# Designing a minibinder against a putative heavy metal transporter

This site asks a binder to satisfy several kinds of chemistry at once. Glycine-containing loops expose backbone groups that need well-placed hydrogen-bond partners, small side chains offer little to pack against, and both acidic and basic residues border the surface. The target is a putative heavy metal transporter from Gluconacetobacter diazotrophicus, possibly a single domain of it. All structures and binding effects here are model predictions, and experiments might show otherwise.

Target sequence: MNSRARAIRNGLRHRKDGAMDAITLKIGGMTCDGCASAVQKALERTNGVSTASVSMTPAPRAAVTYDPNLATPATLCTAVQDAGYDVTV

Starting design: SARELRRAIRKAIRDARKSIKKMERLLKKMGPSLDREALEDFRNVLKEMIKQMKSEESEEHLALIEKDAYKRMAAAEKAMRKIRAKMAAQ

The predicted pose of the binder on its target:
Amino acid sequence: MNSRARAIRNGLRHRKDGAMDAITLKIGGMTCDGCASAVQKALERTNGVSTASVSMTPAPRAAVTYDPNLATPATLCTAVQDAGYDVTV
Amino acid sequence: SARELRRAIRKAIRDARKSIKKMERLLKKMGPSLDREALEDFRNVLKEMIKQMKSEESEEHLALIEKDAYKRMAAAEKAMRKIRAKMAAQ
């Protein structure tokens, strides 16, 4: 492992144990208020998610804060896909 | 045409009601779980979409809702298949 990779790993791992990450997911197929609530609940049920806020305007999306030790962008996308919606980062 | 859309909407409502009945039968067999909560969400979304299809006046919006309702029904079928497989497994 080179010194650049080691420095990144040390700095990010230790600080992330006490900090949340944030991501915005672009969501397709939401046509109703109940759909937004269903996506929000699916994200909230995902291990490691602290908050999820779904907005329809200007475009359907979810703002998610999560513990990077417990969740990843991939696991968040899977939760949305399992709820039946299209998703991209 | 408006007549074709109205017929498609009536069919979509019937199909959504059938999907809801299937989900409700499965829910009766399930105890508390994250799978149960997810299936309840699918059912509640379809119930809301039926209300929307009955009340929406814009043909453009109706066509979008109809298309999305079939996506929700397909996702609900996939969810039920996974749940039934878990229940049948050891």

The 90-residue binder met the target through its second and third helices. Each mutant was made from, and compared with, the working design, meaning the best one so far.

## Phe42Val

Phe42Val was predicted to bind worse than the starting design. Phe42, in the binder's second helix, had packed against target Ala83, and the mutant had no reliable bound pose. Valine is probably too short to reach so small a partner.

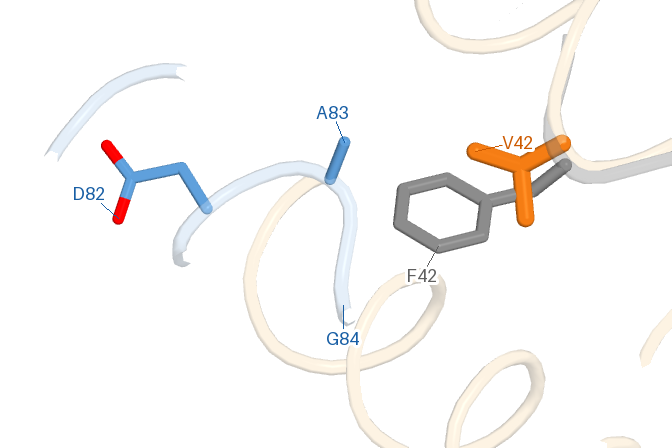
Phe42Val near target Asp82, Ala83 and Gly84, with the old side chain gray, the new one orange and target residues blue. Dashes in these pictures mark polar contacts in a single prediction; the description keeps to bonds found in a majority of the models.

## Ala75Lys

The Ala75Lys mutant was expected to bind far less strongly. Ala75, in the binder's third helix, had only grazed target Gly84. With lysine the model could not place the binder confidently, which suggests that this close approach suits a long, charged side chain poorly.

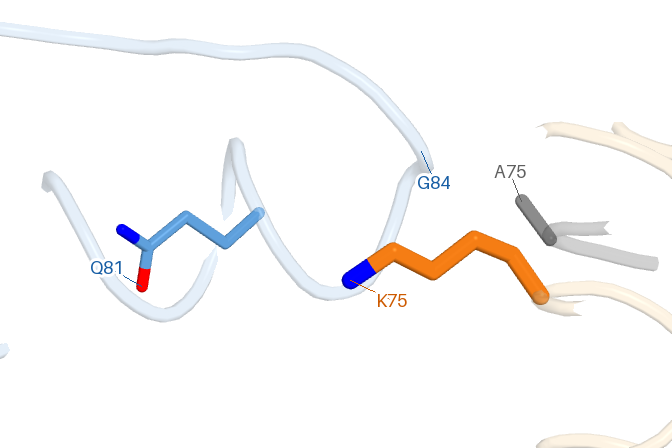
Ala75Lys beside target Gln81 and Gly84.

## Val45Ile and Ala75Gln

Val45Ile and Ala75Gln together greatly loosened the predicted grip. Val45, in the binder's second helix, had lightly touched target Cys32, Gly34, Cys35, Ala38 and Tyr85, while Ala75 lay by target Gly84. No dependable pose emerged. Both mutations added bulk, so crowding was plausible, but this mutant alone could not assign the blame.

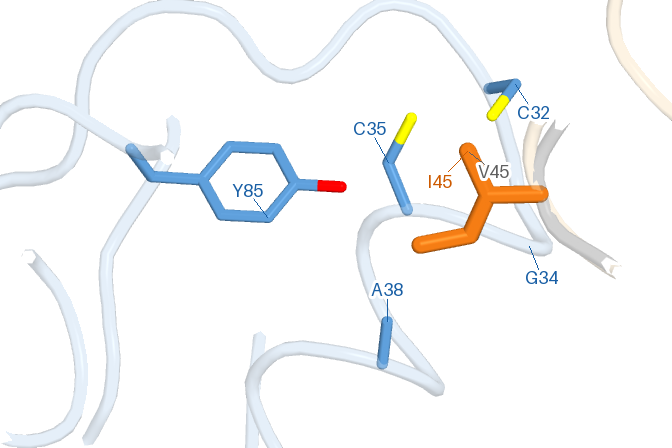
Val45Ile, overlaid on the earlier pose, among target Cys32, Gly34, Cys35, Ala38 and Tyr85.

## Arg72Glu

Against the working design, Arg72Glu was computed to be far worse. Arg72, in the binder's third helix, had hydrogen-bonded to the backbone of target Gly84 and packed on Tyr85. The mutant's placement was uncertain. Glutamate normally cannot donate a hydrogen bond, so it would be a poor partner for a backbone carbonyl.

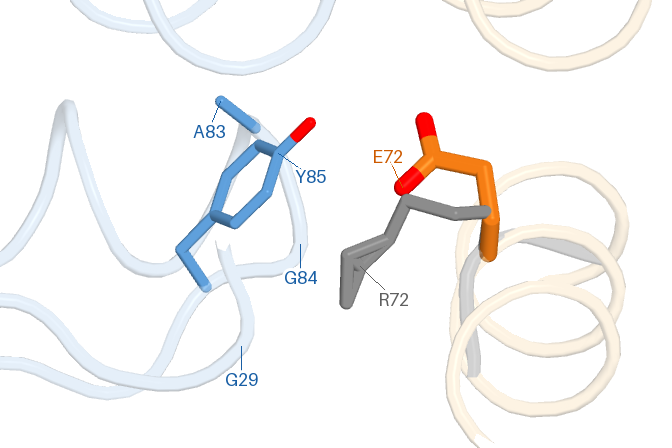
Arg72Glu, overlaid on the earlier pose, with target Gly29, Ala83, Gly84 and Tyr85.

## Glu37Thr

The Glu37Thr mutant was expected to bind much more weakly. Glu37, in the binder's second helix, had only brushed target Arg45, and threonine left no credible pose. So faint a contact does not explain the size of the loss, though charge attraction or helix stability may have contributed.

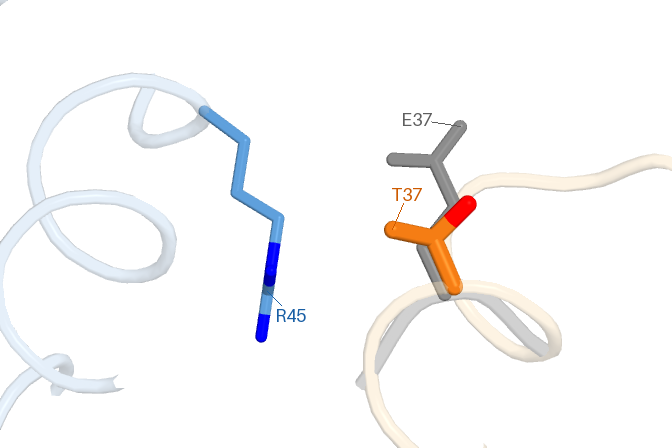
Glu37Thr near target Arg45.

## Val45Ile

With Val45Ile alone, the modelled grip loosened. Valine's light contacts around target Cys35 and Ala38 gave way to an uncertain pose, suggesting little room for even one more carbon. The loss was smaller than in the double mutant, so Ala75Gln probably carried its own cost.

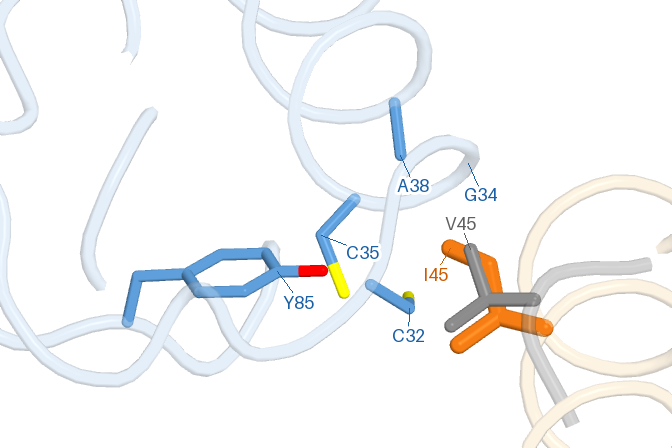
Val45Ile among target Cys32, Gly34, Cys35, Ala38 and Tyr85.

## Arg72Asn

Arg72Asn came out far worse than the working design in the prediction. No trustworthy pose replaced arginine's contacts with target Gly84 and Tyr85. Asparagine can donate hydrogen bonds, but it may be too short to deliver them to this loop.

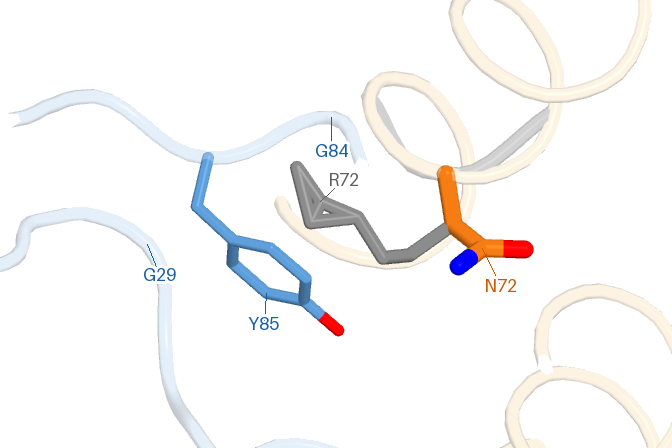
Arg72Asn, overlaid on the earlier pose, with target Gly29, Gly84 and Tyr85.

## Glu48Asp and Arg72Gln

The mutant carrying Glu48Asp and Arg72Gln was predicted to bind more strongly, and it became the working design. In the binder's second helix, Asp48 kept glutamate's hydrogen bond to the backbone of target Gly34. Gln72 retained arginine's bond to the target's Gly84 backbone and its packing on Tyr85, and added hydrogen bonds to the Ala83 backbone and to Tyr85. Binder Lys82 lost its salt bridge to target Asp82. The richer network pointed to glutamine, although the pair alone could not establish that.

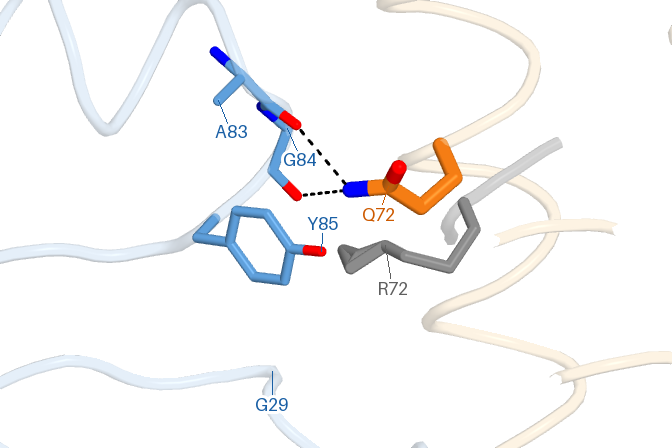
Arg72Gln with target Gly29, Ala83, Gly84 and Tyr85.

## Asp48Glu

Asp48Glu tightened the predicted grip and was carried forward. The restored glutamate still bonded to the backbone of target Gly34 and now also packed on Cys32, presumably helped by its extra methylene. The working design now differed from the start only by Arg72Gln, which isolated that mutation as a gain.

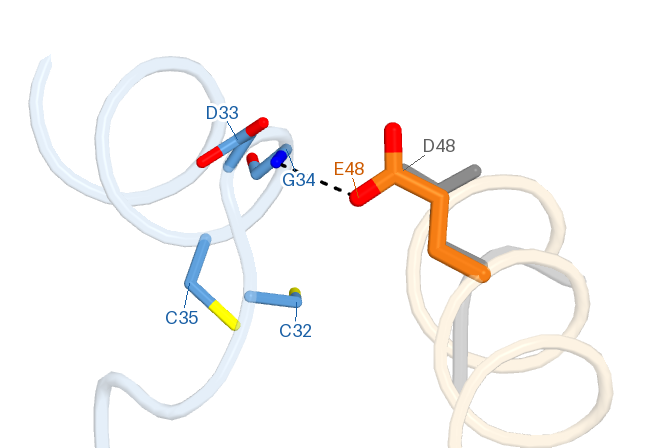
Asp48Glu beside target Cys32, Asp33, Gly34 and Cys35.

## Asp41Tyr

Compared with the working design, Asp41Tyr was computed to be far worse. Asp41, in the binder's second helix, had packed on target Ala38 and formed salt bridges with Lys41 and Arg45. Tyrosine removed the charge and added a large ring, and either change could explain why no convincing pose was found.

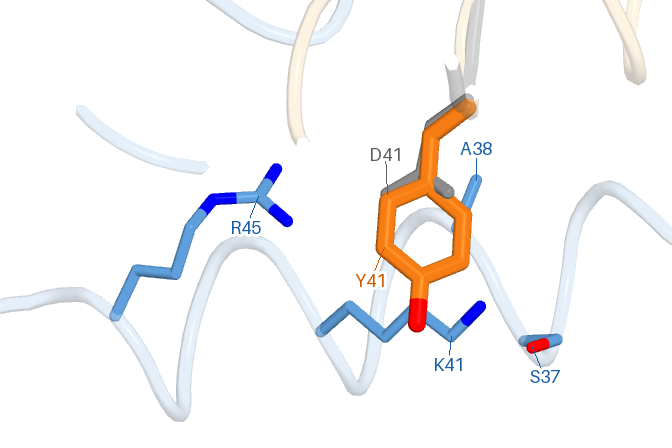
Asp41Tyr, overlaid on the earlier pose, with target Ser37, Ala38, Lys41 and Arg45.

## Asp68His

The Asp68His mutant was expected to bind more strongly and became the working design. Asp68, in the binder's third helix, had hydrogen-bonded to target Thr31 at the start, but by now only packed on Gly29. Histidine packed on both. Binder Gln52 also shifted from target Cys32 to pack on and hydrogen-bond with Thr31, so part of the gain may have been indirect.

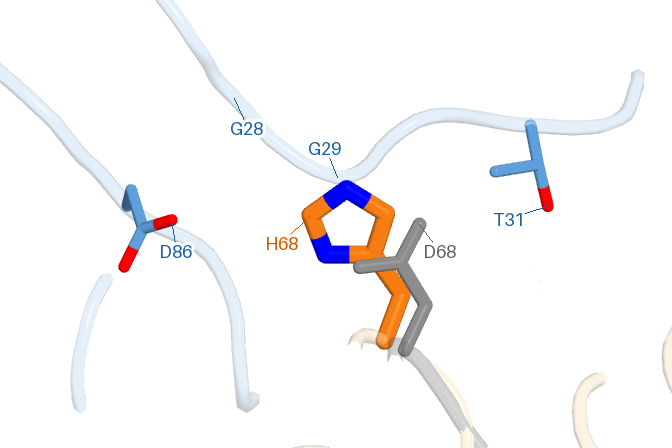
Asp68His near target Gly28, Gly29, Thr31 and Asp86.

## Lys71Glu

Lys71Glu sharply weakened the modelled hold on the target. Lys71, in the binder's third helix, had formed a salt bridge with Asp86 on a target strand. The mutant could not be placed reliably, consistent with an attraction turning into repulsion between acids.

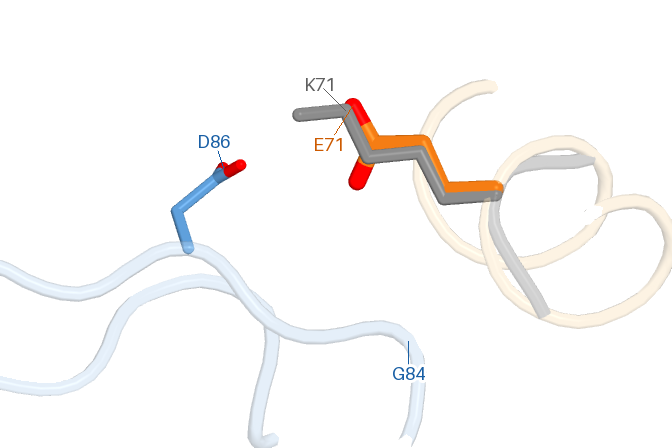
Lys71Glu, overlaid on the earlier pose, near target Gly84 and Asp86.

## Asp41Glu

Asp41Glu was predicted to be far worse than the working design. Although it kept the negative charge facing target Lys41 and Arg45, it gave no dependable pose. Taken with the tyrosine result, this suggests that the space by target Ala38 needs a short side chain and that charge alone is insufficient.

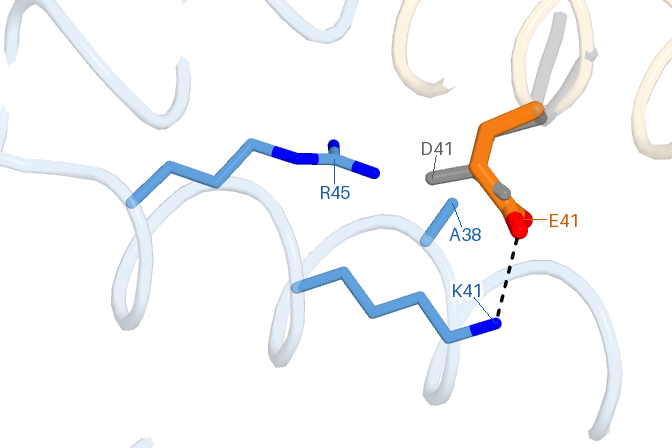
Asp41Glu with target Ala38, Lys41 and Arg45.

## Leu34Gln

The Leu34Gln mutant was expected to bind about as strongly, and leucine stayed in the working design. At this position in the binder's second helix, both residues packed on target Arg45. The contact apparently tolerates a polar side chain of similar size.

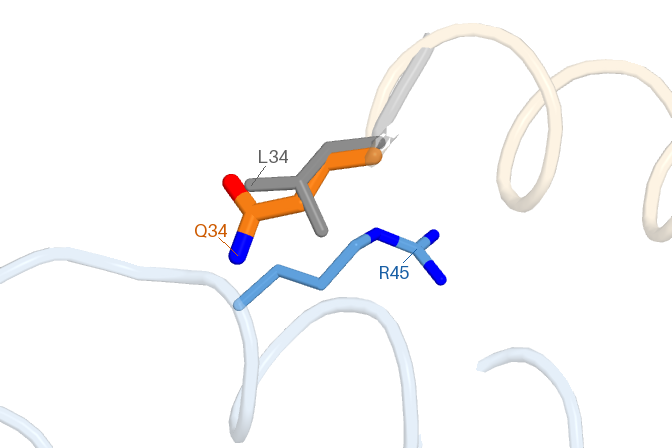
Leu34Gln against target Arg45.

## Gln52His

Gln52His loosened the computed grip. Gln52, in the binder's second helix, had packed on target Thr31 and hydrogen-bonded to its backbone and side chain. Histidine lost these contacts and merely skimmed target Cys32. Its rigid ring probably could not reproduce the geometry of the flexible amide.

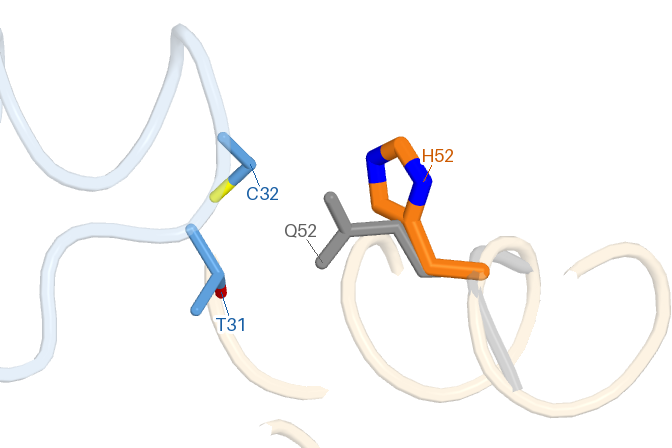
Gln52His beside target Thr31 and Cys32.

## Gln72Glu

Relative to the working design, Gln72Glu was predicted to be far worse. The binder's network with target Ala83, Gly84 and Tyr85 gave way to an unreliable pose. Glutamate has nearly the shape of glutamine, so the likely cause was replacing a hydrogen-bond donor with a negative charge near backbone carbonyls.

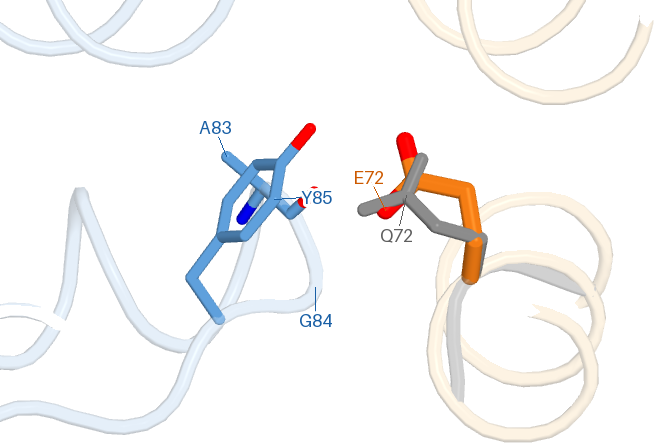
Gln72Glu, overlaid on the earlier pose, with target Ala83, Gly84 and Tyr85.

## His68Ser

The His68Ser mutant was computed to bind more strongly, and it became the working design. Serine traded histidine's packing on target Gly29 and Thr31 for a hydrogen bond to the Gly29 backbone. Both residues improved on aspartate, perhaps because neither puts a negative charge near target Asp86, and the small hydroxyl appeared to fit the loop best.

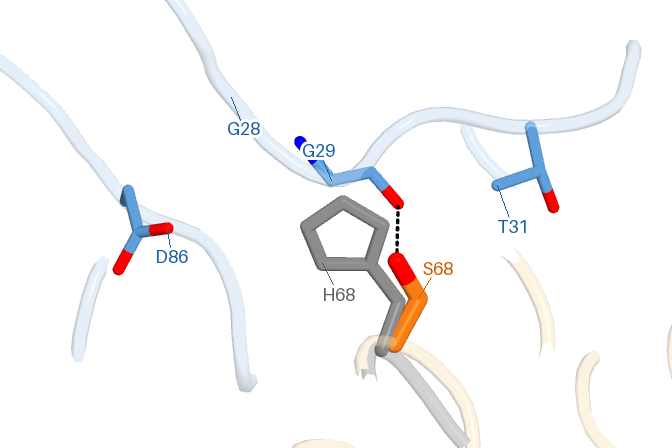
His68Ser near target Gly28, Gly29, Thr31 and Asp86.

## Asp41Tyr and Gln72Ser

Altering the binder by Asp41Tyr and Gln72Ser greatly loosened its predicted grip. The mutations removed the groups that had bridged to target Lys41 and Arg45 and bonded to Ala83, Gly84 and Tyr85, and no credible pose remained. Asp41Tyr had already been very costly alone, so serine's share could not be judged.

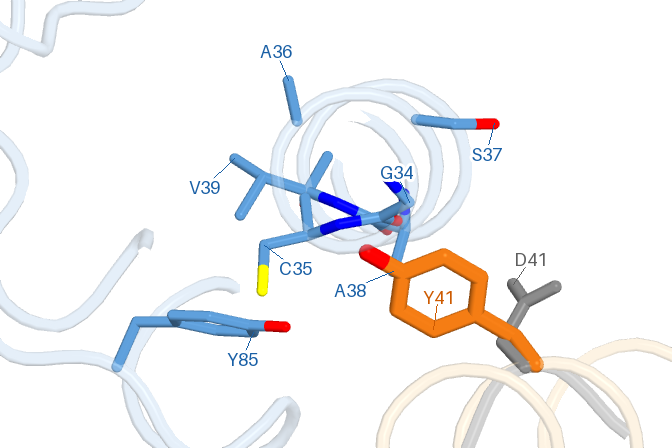
Asp41Tyr, overlaid on the earlier pose, near target Gly34, Cys35, Ser37, Ala38 and Tyr85.

## The resulting design

The best design overall differed from the start by Asp68Ser and Arg72Gln. It was predicted to bind far better, with a confidently modelled interface.

Final design: SARELRRAIRKAIRDARKSIKKMERLLKKMGPSLDREALEDFRNVLKEMIKQMKSEESEEHLALIEKSAYKQMAAAEKAMRKIRAKMAAQ

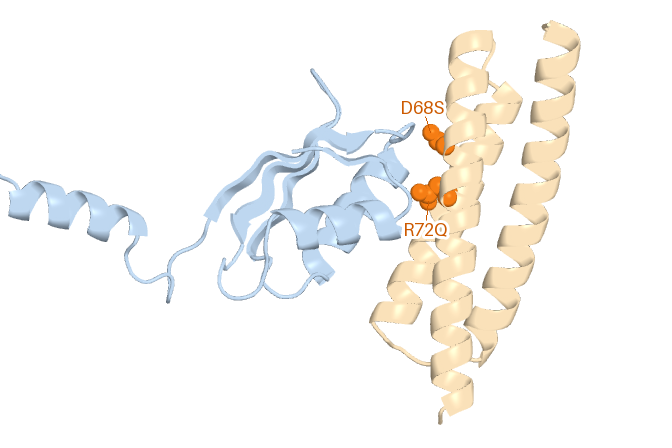
The final complex, with the target pale blue, the binder pale orange and the side chains that differ from the start as orange spheres.

## What this target wants from a binder

Along the target's loops, the predictions favored polar side chains of the right reach. Binder position 72 did best with glutamine, bonding to target Ala83, Gly84 and Tyr85. Arginine served less well, and asparagine and glutamate fared far worse. Position 68 favored serine against the target's Gly29 backbone, position 52 glutamine over histidine against Thr31, and position 48 glutamate over aspartate against Cys32 and Gly34.

At the charged borders, the predictions favored binder Asp41 facing target Lys41 and Arg45, and binder Lys71 facing target Asp86. Binder Glu37 also mattered despite its faint contact.

For packing, the favored binder residues were Phe42 on target Ala83, Val45 on target Cys35 and a small Ala75 by target Gly84. Binder Ile65 packed on target Thr31 but was never varied, and position 34 accepted leucine or glutamine. The predictions argued against extra bulk at binder positions 41, 45 and 75, a smaller side chain at 42, and an acid at 71 or 72.